# Redesigning a nanobody against a PPOX class F420-dependent oxidoreductase

The target was a PPOX class F420-dependent oxidoreductase from Actinomycetota.

Target sequence: MTAMSAIADEKYLQLTTFTRDGTPKQVPVWVVGMGDGTLGFTTALDTWKVKRIRHTPGVELVPSNARGVPKDGATPVEGTAEVVTGSRYEEILSRVKAKYGWQVGVVRFIAKLRRQEAVNCAVVVTLDS

Starting nanobody (VHH), numbered sequentially along the chain: QVQLQQSGGGLVQAGGSLRLSCAASGRTFSGTFMGWFRQAPGKEREFVGGIYWRDDSTTYADSVRGRFTISRDDAKATVYLQMNSLKPEDTAVYYCATFSFHDDDYSPAYVDIWGQGTQVTVSS

Predicted complex (target, then binder):
């Protein structure tokens, strides 16, 4: 049994992506297990986290609270991220809707009120450990 | 820190009305989404409706649309849930909550604070 099974059950993870010069940037994400040992989350295509993943696919994940603050005693896990669209995105979106239920609707409503246009994608993370 | 204090609730006959209150203490919630949720025995907590503090935009679950109205009083830092035409299936513990979100990178909104819960019972 790997750390991947436990981390996939977390409600929130802090995702760290890196600028080209190695500066860490951190945001919370909703995460789902993909059943094959990888993790997925959905996001908008035109975001800084996606741009960073495209040029620097190494990422870190750590269990966090809703605000993205790591849980006490949690240690970051390294992984490799891939941006996916199409049928892979739809699969991950379906799993996110199943896990987070009503919260997906609230998030979409808030995004609309903030006038955040989005072409959506997903990210698949394969953990190194 | 910020706390949500709920009041209102109780027993009411079907077809009746009730108003729930949710008062925030501490700081203002400018730019915050406040929501109402409910949980019936043996069921998962469900979204009822919410209000965006910036412009008073509201949204409602289909099951309550047209019957429930959300409003606020800025001076009292209080959000109200006016429930009309109540049905037995509206019986639940009602919770208010604040939502926050990161402005960086289209991150998901999250529940920041839950109120303590208020029982509403609608008799047939």
């Amino acid at each position: 049994m790997t750390a991947m099974s436990a981390i996939a059950d977390e409600k929130y993870l802090q995702l760290t992506t890196f600028t080209r010069d190695g500066t860490p940037k951190q945001v919370p994400v909703w995460v789902v297990g993909m059943g094959d040992g990888t993790l997925g989350f959905t996001t908008a295509l035109d975001t800084w986290k996606v741009k960073r993943i495209r040029h620097t696919p190494g990422v870190e994940l750590v269990p966090s609270n809703a605000r993205g603050v790591p849980k006490d005693g949690a240690t970051p896990v390294e992984g490799t991220a891939e941006v996916v669209t199409g049928s892979r995105y739809e699969e991950i979106l379906s799993r996110v809707k199943a896990k987070y239920g009503w919260q997906v609707g609230v998030v979409r409503f808030i995004a609309k009120l903030r006038r955040q246009e989005a072409v959506n994608c997903a990210v698949v993370v394969t953990l190194d450990s | 820190q910020v706390q949500l204090q709920q009041s209102g609730g109780g027993l009411v006959q079907a077809g009746g009305s009730l108003r729930l209150s949710c008062a925030a203490s501490g700081r203002t919630f400018s730019g915050t989404f406040m929501g109402w949720f409910r949980q019936a025995p043996g069921k998962e907590r469900e979204f009822v409706g919410g209000i965006y503090w910036r412009d008073d935009s509201t949204t409602y679950a289909d099951s309550v649309r047209g019957r429930f109205t959300i409003s606020r009083d800025d001076a009292k830092a209080t959000v109200y849930l006016q429930m009309n035409s109540l049905k037995p299936e509206d019986t639940a513990v009602y919770y208010c909550a604040t939502f926050s979100f990161h402005d960086d990178d289209y991150s998901p909104a999250y529940v920041d604070i839950w109120g303590q819960g208020t029982q509403v019972t609608v008799s047939s």

Every structure described here, and every gain, loss or lack of effect, was estimated by computation rather than measured.

## Design 1: F29S/Y110F

The binder's Phe29 in CDR1 became a small, polar serine, and Tyr110 in CDR3 lost its hydroxyl. Neither had assignable contacts, because the starting nanobody could not be placed reliably on the target. The result was a predicted loss. Placement remained uncertain, leaving no structural explanation, and the starting sequence stayed as the working design.

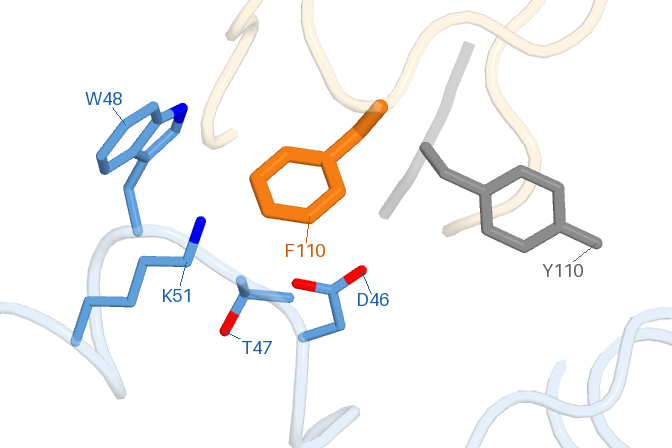
Y110F near target Asp46, Thr47, Trp48 and Lys51, with the old binder laid onto the new pose (old side chain gray, new one orange, target residues blue). These views use one predicted model apiece and draw its polar contacts as dashes; some don't hold up in repeat predictions, and the text doesn't count them.

## Design 2: D104W

A large aromatic tryptophan replaced the acidic Asp104 in CDR3, whose partners were unknown. The prediction was essentially unchanged. The added hydrophobic surface did not produce a dependable pose, and the change was not kept.

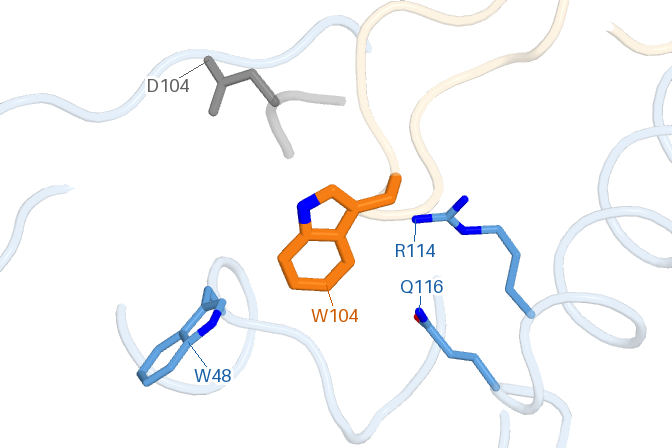
D104W beside target Trp48, Arg114 and Gln116, with the old binder superimposed on the new pose.

## Design 3: H102Q

His102 in CDR3, also without defined contacts, became glutamine, which gives up the ring but can still form hydrogen bonds. The computed effect was neutral. The binding mode stayed unresolved, and the working design kept its histidine.

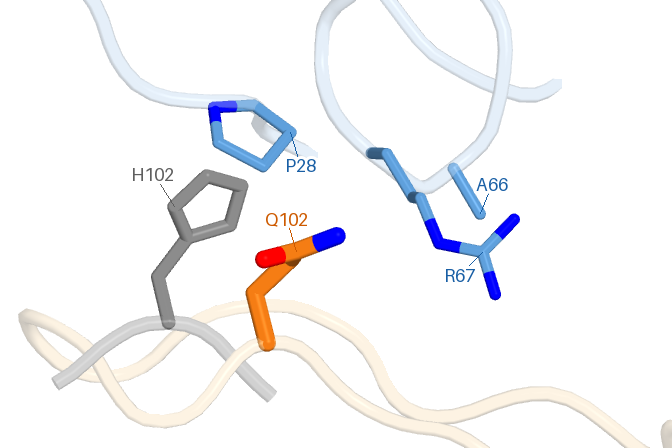
H102Q with target Pro28, Ala66 and Arg67.

## Design 4: D105R

This change reversed the charge of the binder's Asp105, another CDR3 residue with no established partner. A predicted loss followed, so aspartate stayed. The negative charge may have been useful, but neither version had a pose firm enough to show why.

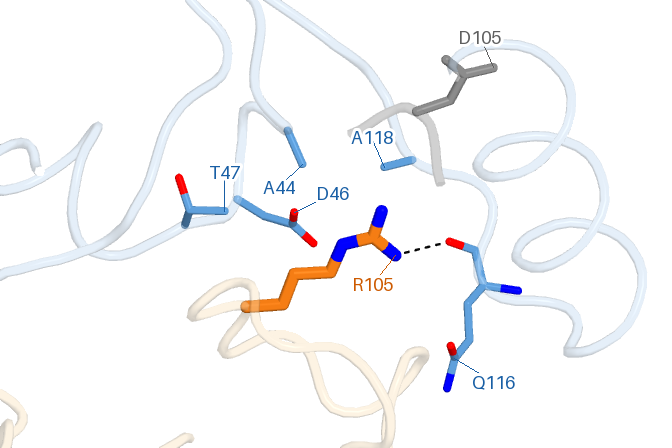
D105R among target Ala44, Asp46, Thr47, Gln116 and Ala118, with the old binder overlaid on the new pose.

## Design 5: A109V/Y110F

Two CDR3 neighbors with undetermined contacts, Ala109 and Tyr110, were both made more hydrophobic. Together they made no appreciable difference to the prediction. The nanobody still lacked a trustworthy placement, and the pair was set aside.

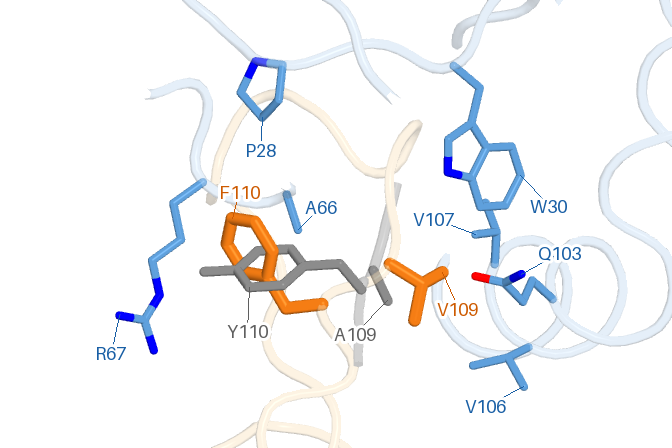
A109V/Y110F with target Pro28, Trp30, Ala66, Arg67, Gln103, Val106 and Val107.

## Design 6: T59V/Y106W

Thr59 in CDR2 became the similarly shaped but nonpolar valine, while Tyr106 in CDR3 grew to tryptophan. What the original residues touched was unknown. This combination gave a predicted loss and was dropped. With no reliable pose and two simultaneous changes, the cause could not be traced.

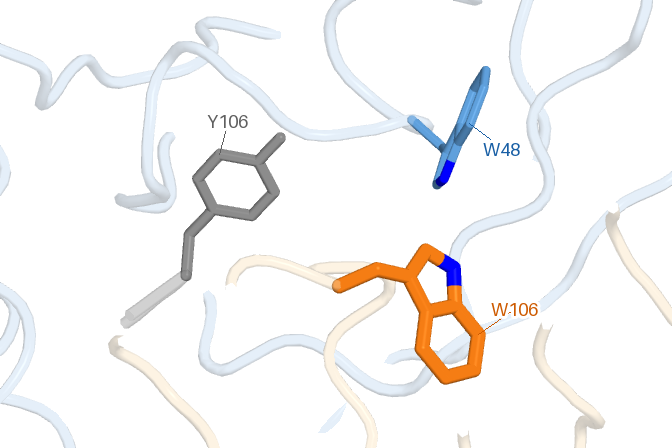
Y106W next to target Trp48, with the old binder placed on the new pose.

## Design 7: Y106F/Y110F

The CDR3 residues Tyr106 and Tyr110, still without known partners, each kept the ring and shed the hydroxyl. The outcome was a predicted loss, which the uncertain structure could not explain. Both tyrosines remained in the working design.

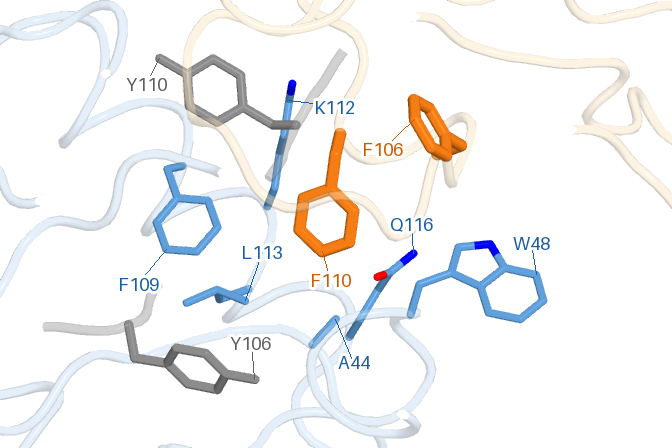
Y106F/Y110F with target Ala44, Trp48, Phe109, Lys112, Leu113 and Gln116, the old binder superimposed on the new pose.

## Design 8: V111P

Proline replaced Val111, a residue late in CDR3 whose contacts were undefined. The modelled interface improved, and this became the working design.

The nanobody now had a credible pose, in which Pro111 only grazed target Trp102. So light a contact seems unlikely to explain the gain. Proline restricts backbone rotation, and it more plausibly favored a loop shape that fitted the target.

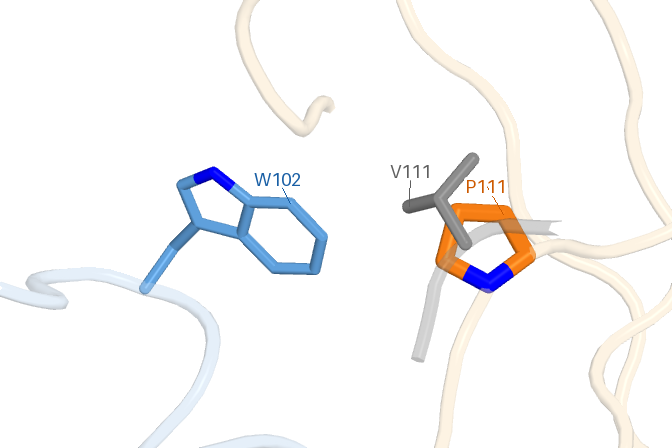
V111P beside target Trp102.

## Design 9: Y106S/D112T

The binder's Tyr106, which lay against target Thr43, Ala44 and Ala111, was cut back to serine. Asp112, which formed a salt bridge with target Arg67, became a neutral threonine. The modelled interface deteriorated, and neither change was kept.

The pose became uncertain again. Removing an aromatic surface and a charge pair together probably left CDR3 with too little to hold it in place, although their separate costs are unknown.

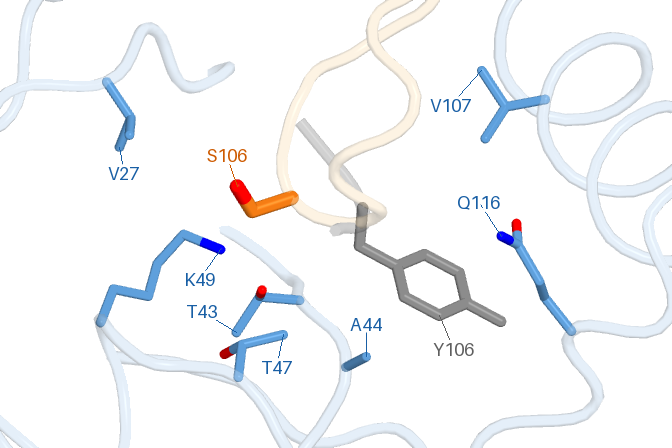
Y106S with target Val27, Thr43, Ala44, Thr47, Lys49, Val107 and Gln116.

## Design 10: Y110F

Tyr110 in CDR3, resting on target Ala66 and Arg67, became phenylalanine, this time as a single change. It brought a predicted gain and joined V111P in the working design.

Phe110 kept both partners, suggesting that the ring did the packing and the hydroxyl was dispensable. Elsewhere, the binder's Asp105 gave up its hydrogen bond and packing with target Gln116 and formed a salt bridge with target Lys49, which may have contributed. The earlier designs containing Y110F had lacked Pro111 and carried a second change, either of which could have hidden a benefit.

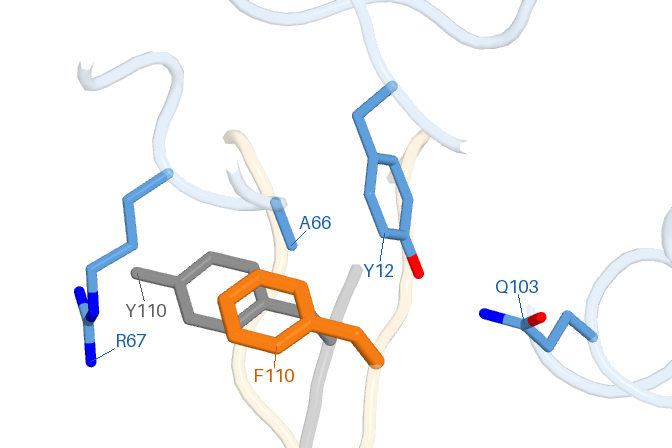
Y110F with target Tyr12, Ala66, Arg67 and Gln103.

## Design 11: A109V

Ala109 in CDR3, which made a backbone hydrogen bond to target Gln103, was enlarged to valine. The predicted loss was large, and the working design kept alanine.

Val109 preserved the hydrogen bond and added packing against target Val106 and Val107, so the contacts do not account for the result. One possibility is that a branched side chain was hard to accommodate in this version of the loop.

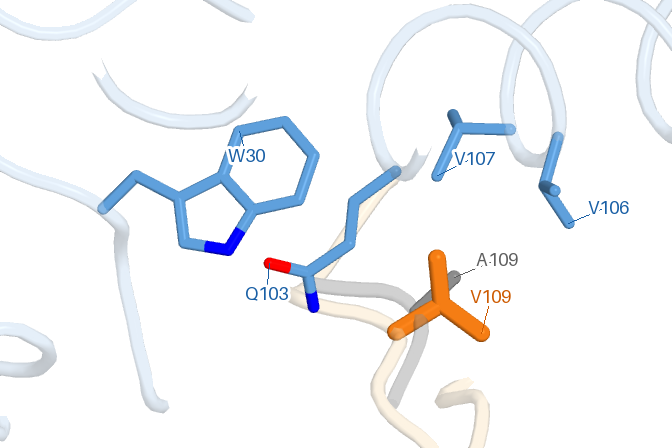
A109V near target Trp30, Gln103, Val106 and Val107.

## Design 12: T59S

Thr59 in CDR2 sat against Phe109 on a target helix, and changing it to serine removed just one methyl group. The modelled interface deteriorated sharply, so threonine stayed.

The nanobody could no longer be positioned with confidence. The methyl may have supplied important packing against the aromatic ring, or threonine's branching may have supported the local backbone.

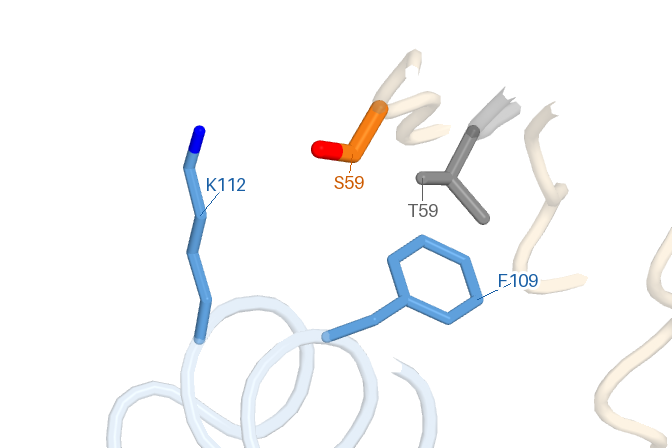
T59S with target Phe109 and Lys112.

## Design 13: H102L/P108G

In CDR3, His102 had touched target Pro28 and became leucine. Pro108 had leaned on target Tyr12 and Trp30 and became glycine. The pair produced a predicted gain, and both changes were carried forward.

Leu102 spread across a largely hydrophobic target patch formed by Tyr12, Pro28, Val29, Trp30 and Ala66, while Gly108 only brushed target Trp30 and Val107. The binder's Asp103 gained packing with target Val27 and a salt bridge to Lys49. Its Asp105 reached target Thr47, although its Phe110 lost contact with target Arg67.

Leucine seems to have taken over the surface that proline vacated, perhaps helped by glycine's flexibility. Neither change was tried alone, so the credit belongs to the pair.

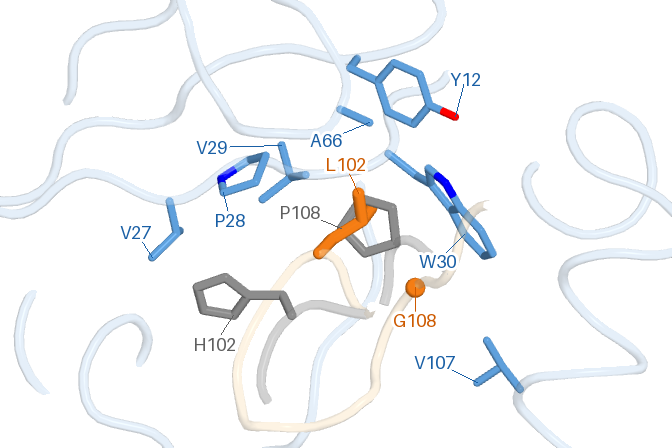
H102L/P108G with target Tyr12, Val27, Pro28, Val29, Trp30, Ala66 and Val107.

## Design 14: L102Y

Tyrosine replaced the binder's Leu102 on the patch around target Tyr12, Pro28 and Trp30. This registered as a predicted loss, and leucine was retained.

Tyr102 touched only target Pro28, as histidine had. The binder's Asp103 also left target Val27, while Phe110 regained target Arg67. The patch appears to accept a compact aliphatic side chain more readily than a flat ring carrying polar atoms.

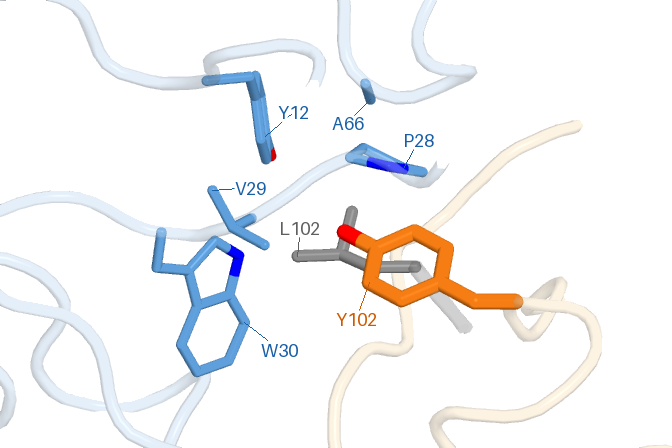
L102Y with target Tyr12, Pro28, Val29, Trp30 and Ala66.

## Design 15: F99I/A109V

Phe99 in CDR3, which contacted target Trp102 and Val106, became isoleucine. Ala109, with its backbone hydrogen bond to target Gln103, again became valine. The modelled interface improved, and both changes entered the working design.

Ile99 kept only target Trp102. Val109 retained the hydrogen bond and packed against target Gln103, Val106 and Val107. The binder's Tyr52 also gained a hydrogen bond to target Arg114, and its Phe110 picked up target Tyr12 and Arg67.

A109V alone had caused a large predicted loss in design 11, so context evidently mattered. A smaller residue at position 99 may have made room near target Val106, or the intervening H102L/P108G may have let the loop adjust. These designs do not distinguish the two explanations.

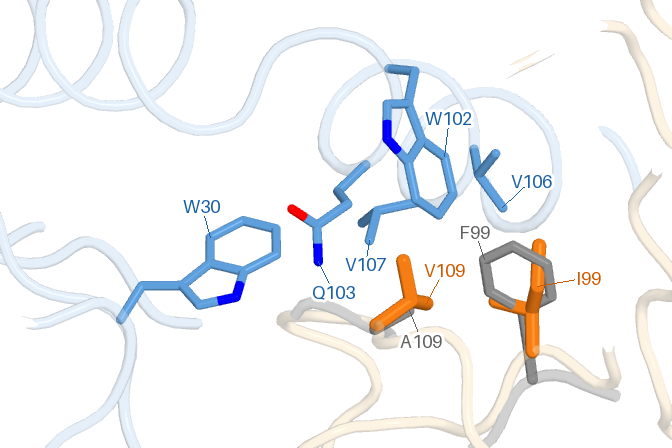
F99I/A109V with target Trp30, Trp102, Gln103, Val106 and Val107.

## Design 16: T59W/I99R

The binder's Thr59, against target Phe109, became tryptophan, and its Ile99, against target Trp102, became arginine. A large predicted loss resulted, and the pair was discarded.

No dependable pose remained. Tryptophan may have crowded the helix, and arginine may have put a charge into hydrophobic surroundings. Either or both could have been responsible.

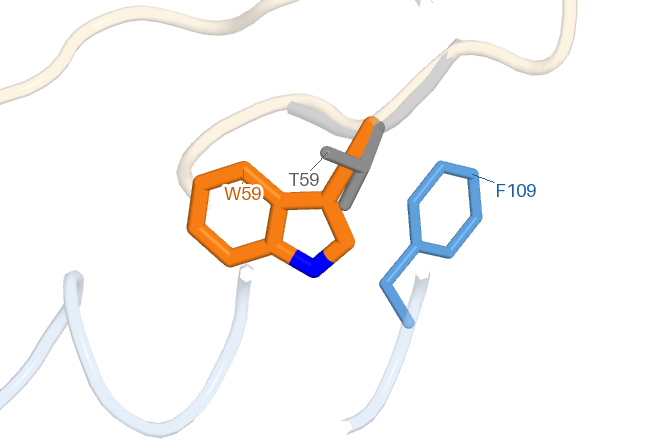
T59W beside target Phe109, with the variant laid onto the earlier design's pose.

## Design 17: F33Y

Phe33 in CDR1 nestled against the target's helical residues Val106, Phe109 and Ile110, and the change added a hydroxyl to its ring. The modelled interface deteriorated substantially, so phenylalanine stayed.

Tyr33 kept target Ile110 and reached Leu113, but lost Val106 and Phe109. The binder's Ile99 shifted from target Trp102 to Val106, its Tyr52 lost the hydrogen bond to target Arg114, and its Phe110 left target Tyr12. The hydroxyl probably fitted poorly on this nonpolar surface and displaced the surrounding interface.

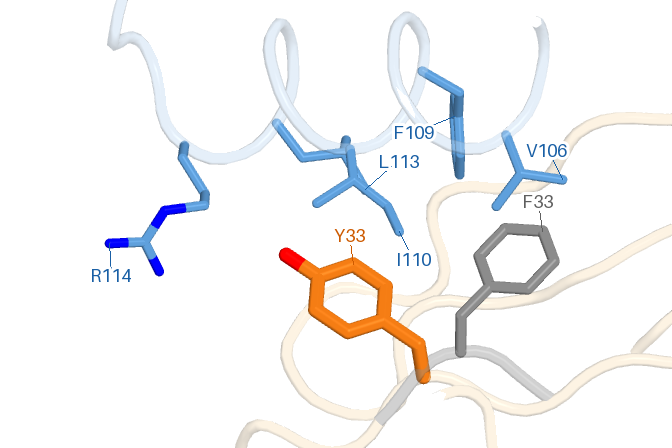
F33Y with target Val106, Phe109, Ile110, Leu113 and Arg114.

## Design 18: S57F

Ser57 in CDR2, touching target Phe109 and Leu113, was replaced by the much larger phenylalanine. The change gave a predicted loss and was not adopted.

Phe57 had the same partners as serine, while the binder's Asp103 lost its packing with target Val27. The local contacts offer no clear explanation, though the extra bulk may have nudged the nanobody out of position.

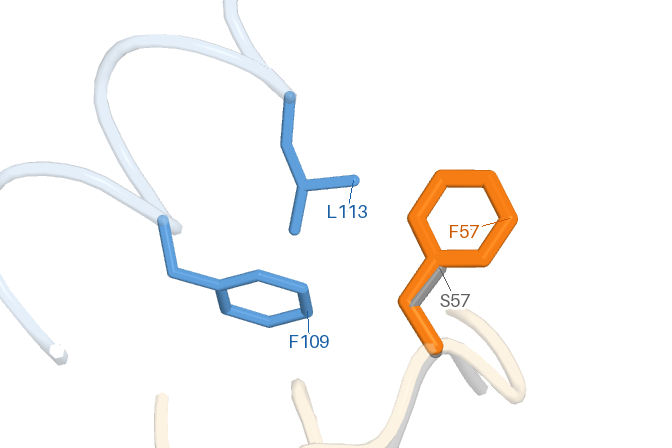
S57F next to target Phe109 and Leu113.

## The resulting nanobody and what the target favors

Design 15 was the best overall, carrying F99I/H102L/P108G/A109V/Y110F/V111P, all in CDR3. It represented a large predicted gain over the start, although its interface was modelled with only moderate confidence.

Final sequence: QVQLQQSGGGLVQAGGSLRLSCAASGRTFSGTFMGWFRQAPGKEREFVGGIYWRDDSTTYADSVRGRFTISRDDAKATVYLQMNSLKPEDTAVYYCATISFLDDDYSGVFPDIWGQGTQVTVSS

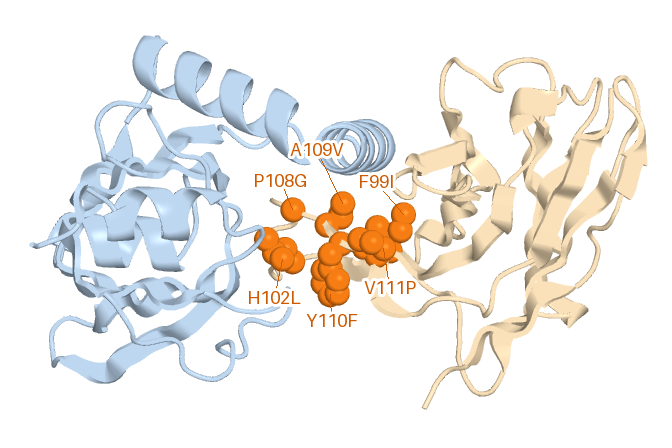
The whole final complex, with the target pale blue, the binder pale orange and the side chains that differ from the start as orange spheres.

The predictions favor close-fitting, mostly nonpolar coverage of the target's helical surface from Trp102 to Arg114. Target Trp102 was met by the binder's Ile99, Pro111 and framework residues Phe37 and Phe47. Binder Phe33, Phe101 and Val109 covered target Val106, Val107, Phe109 and Ile110 between them, while Tyr52 and Tyr106 hydrogen-bonded to target Arg114. Beside target Phe109, serine at binder position 57 and threonine at 59 fared better than the replacements tried.

On the neighboring patch around target Tyr12 and Ala66, the predictions favor leucine at binder position 102 and phenylalanine at 110, in a loop containing Gly108 and Pro111. Acidic side chains appear to suit the nearby positive charges, with binder Asp103 and Asp105 pairing with target Lys49, and Asp112 with target Arg67.

The predictions argue against a ring hydroxyl at binder position 33 or 110, an aromatic residue at 57 or 102, trimming Thr59, and reversing the charge at 105. They also disfavor the combinations T59W/I99R and Y106S/D112T. Valine at 109 was part of a predicted gain only alongside Ile99, Leu102 and Gly108, so it is best considered together with the rest of that loop.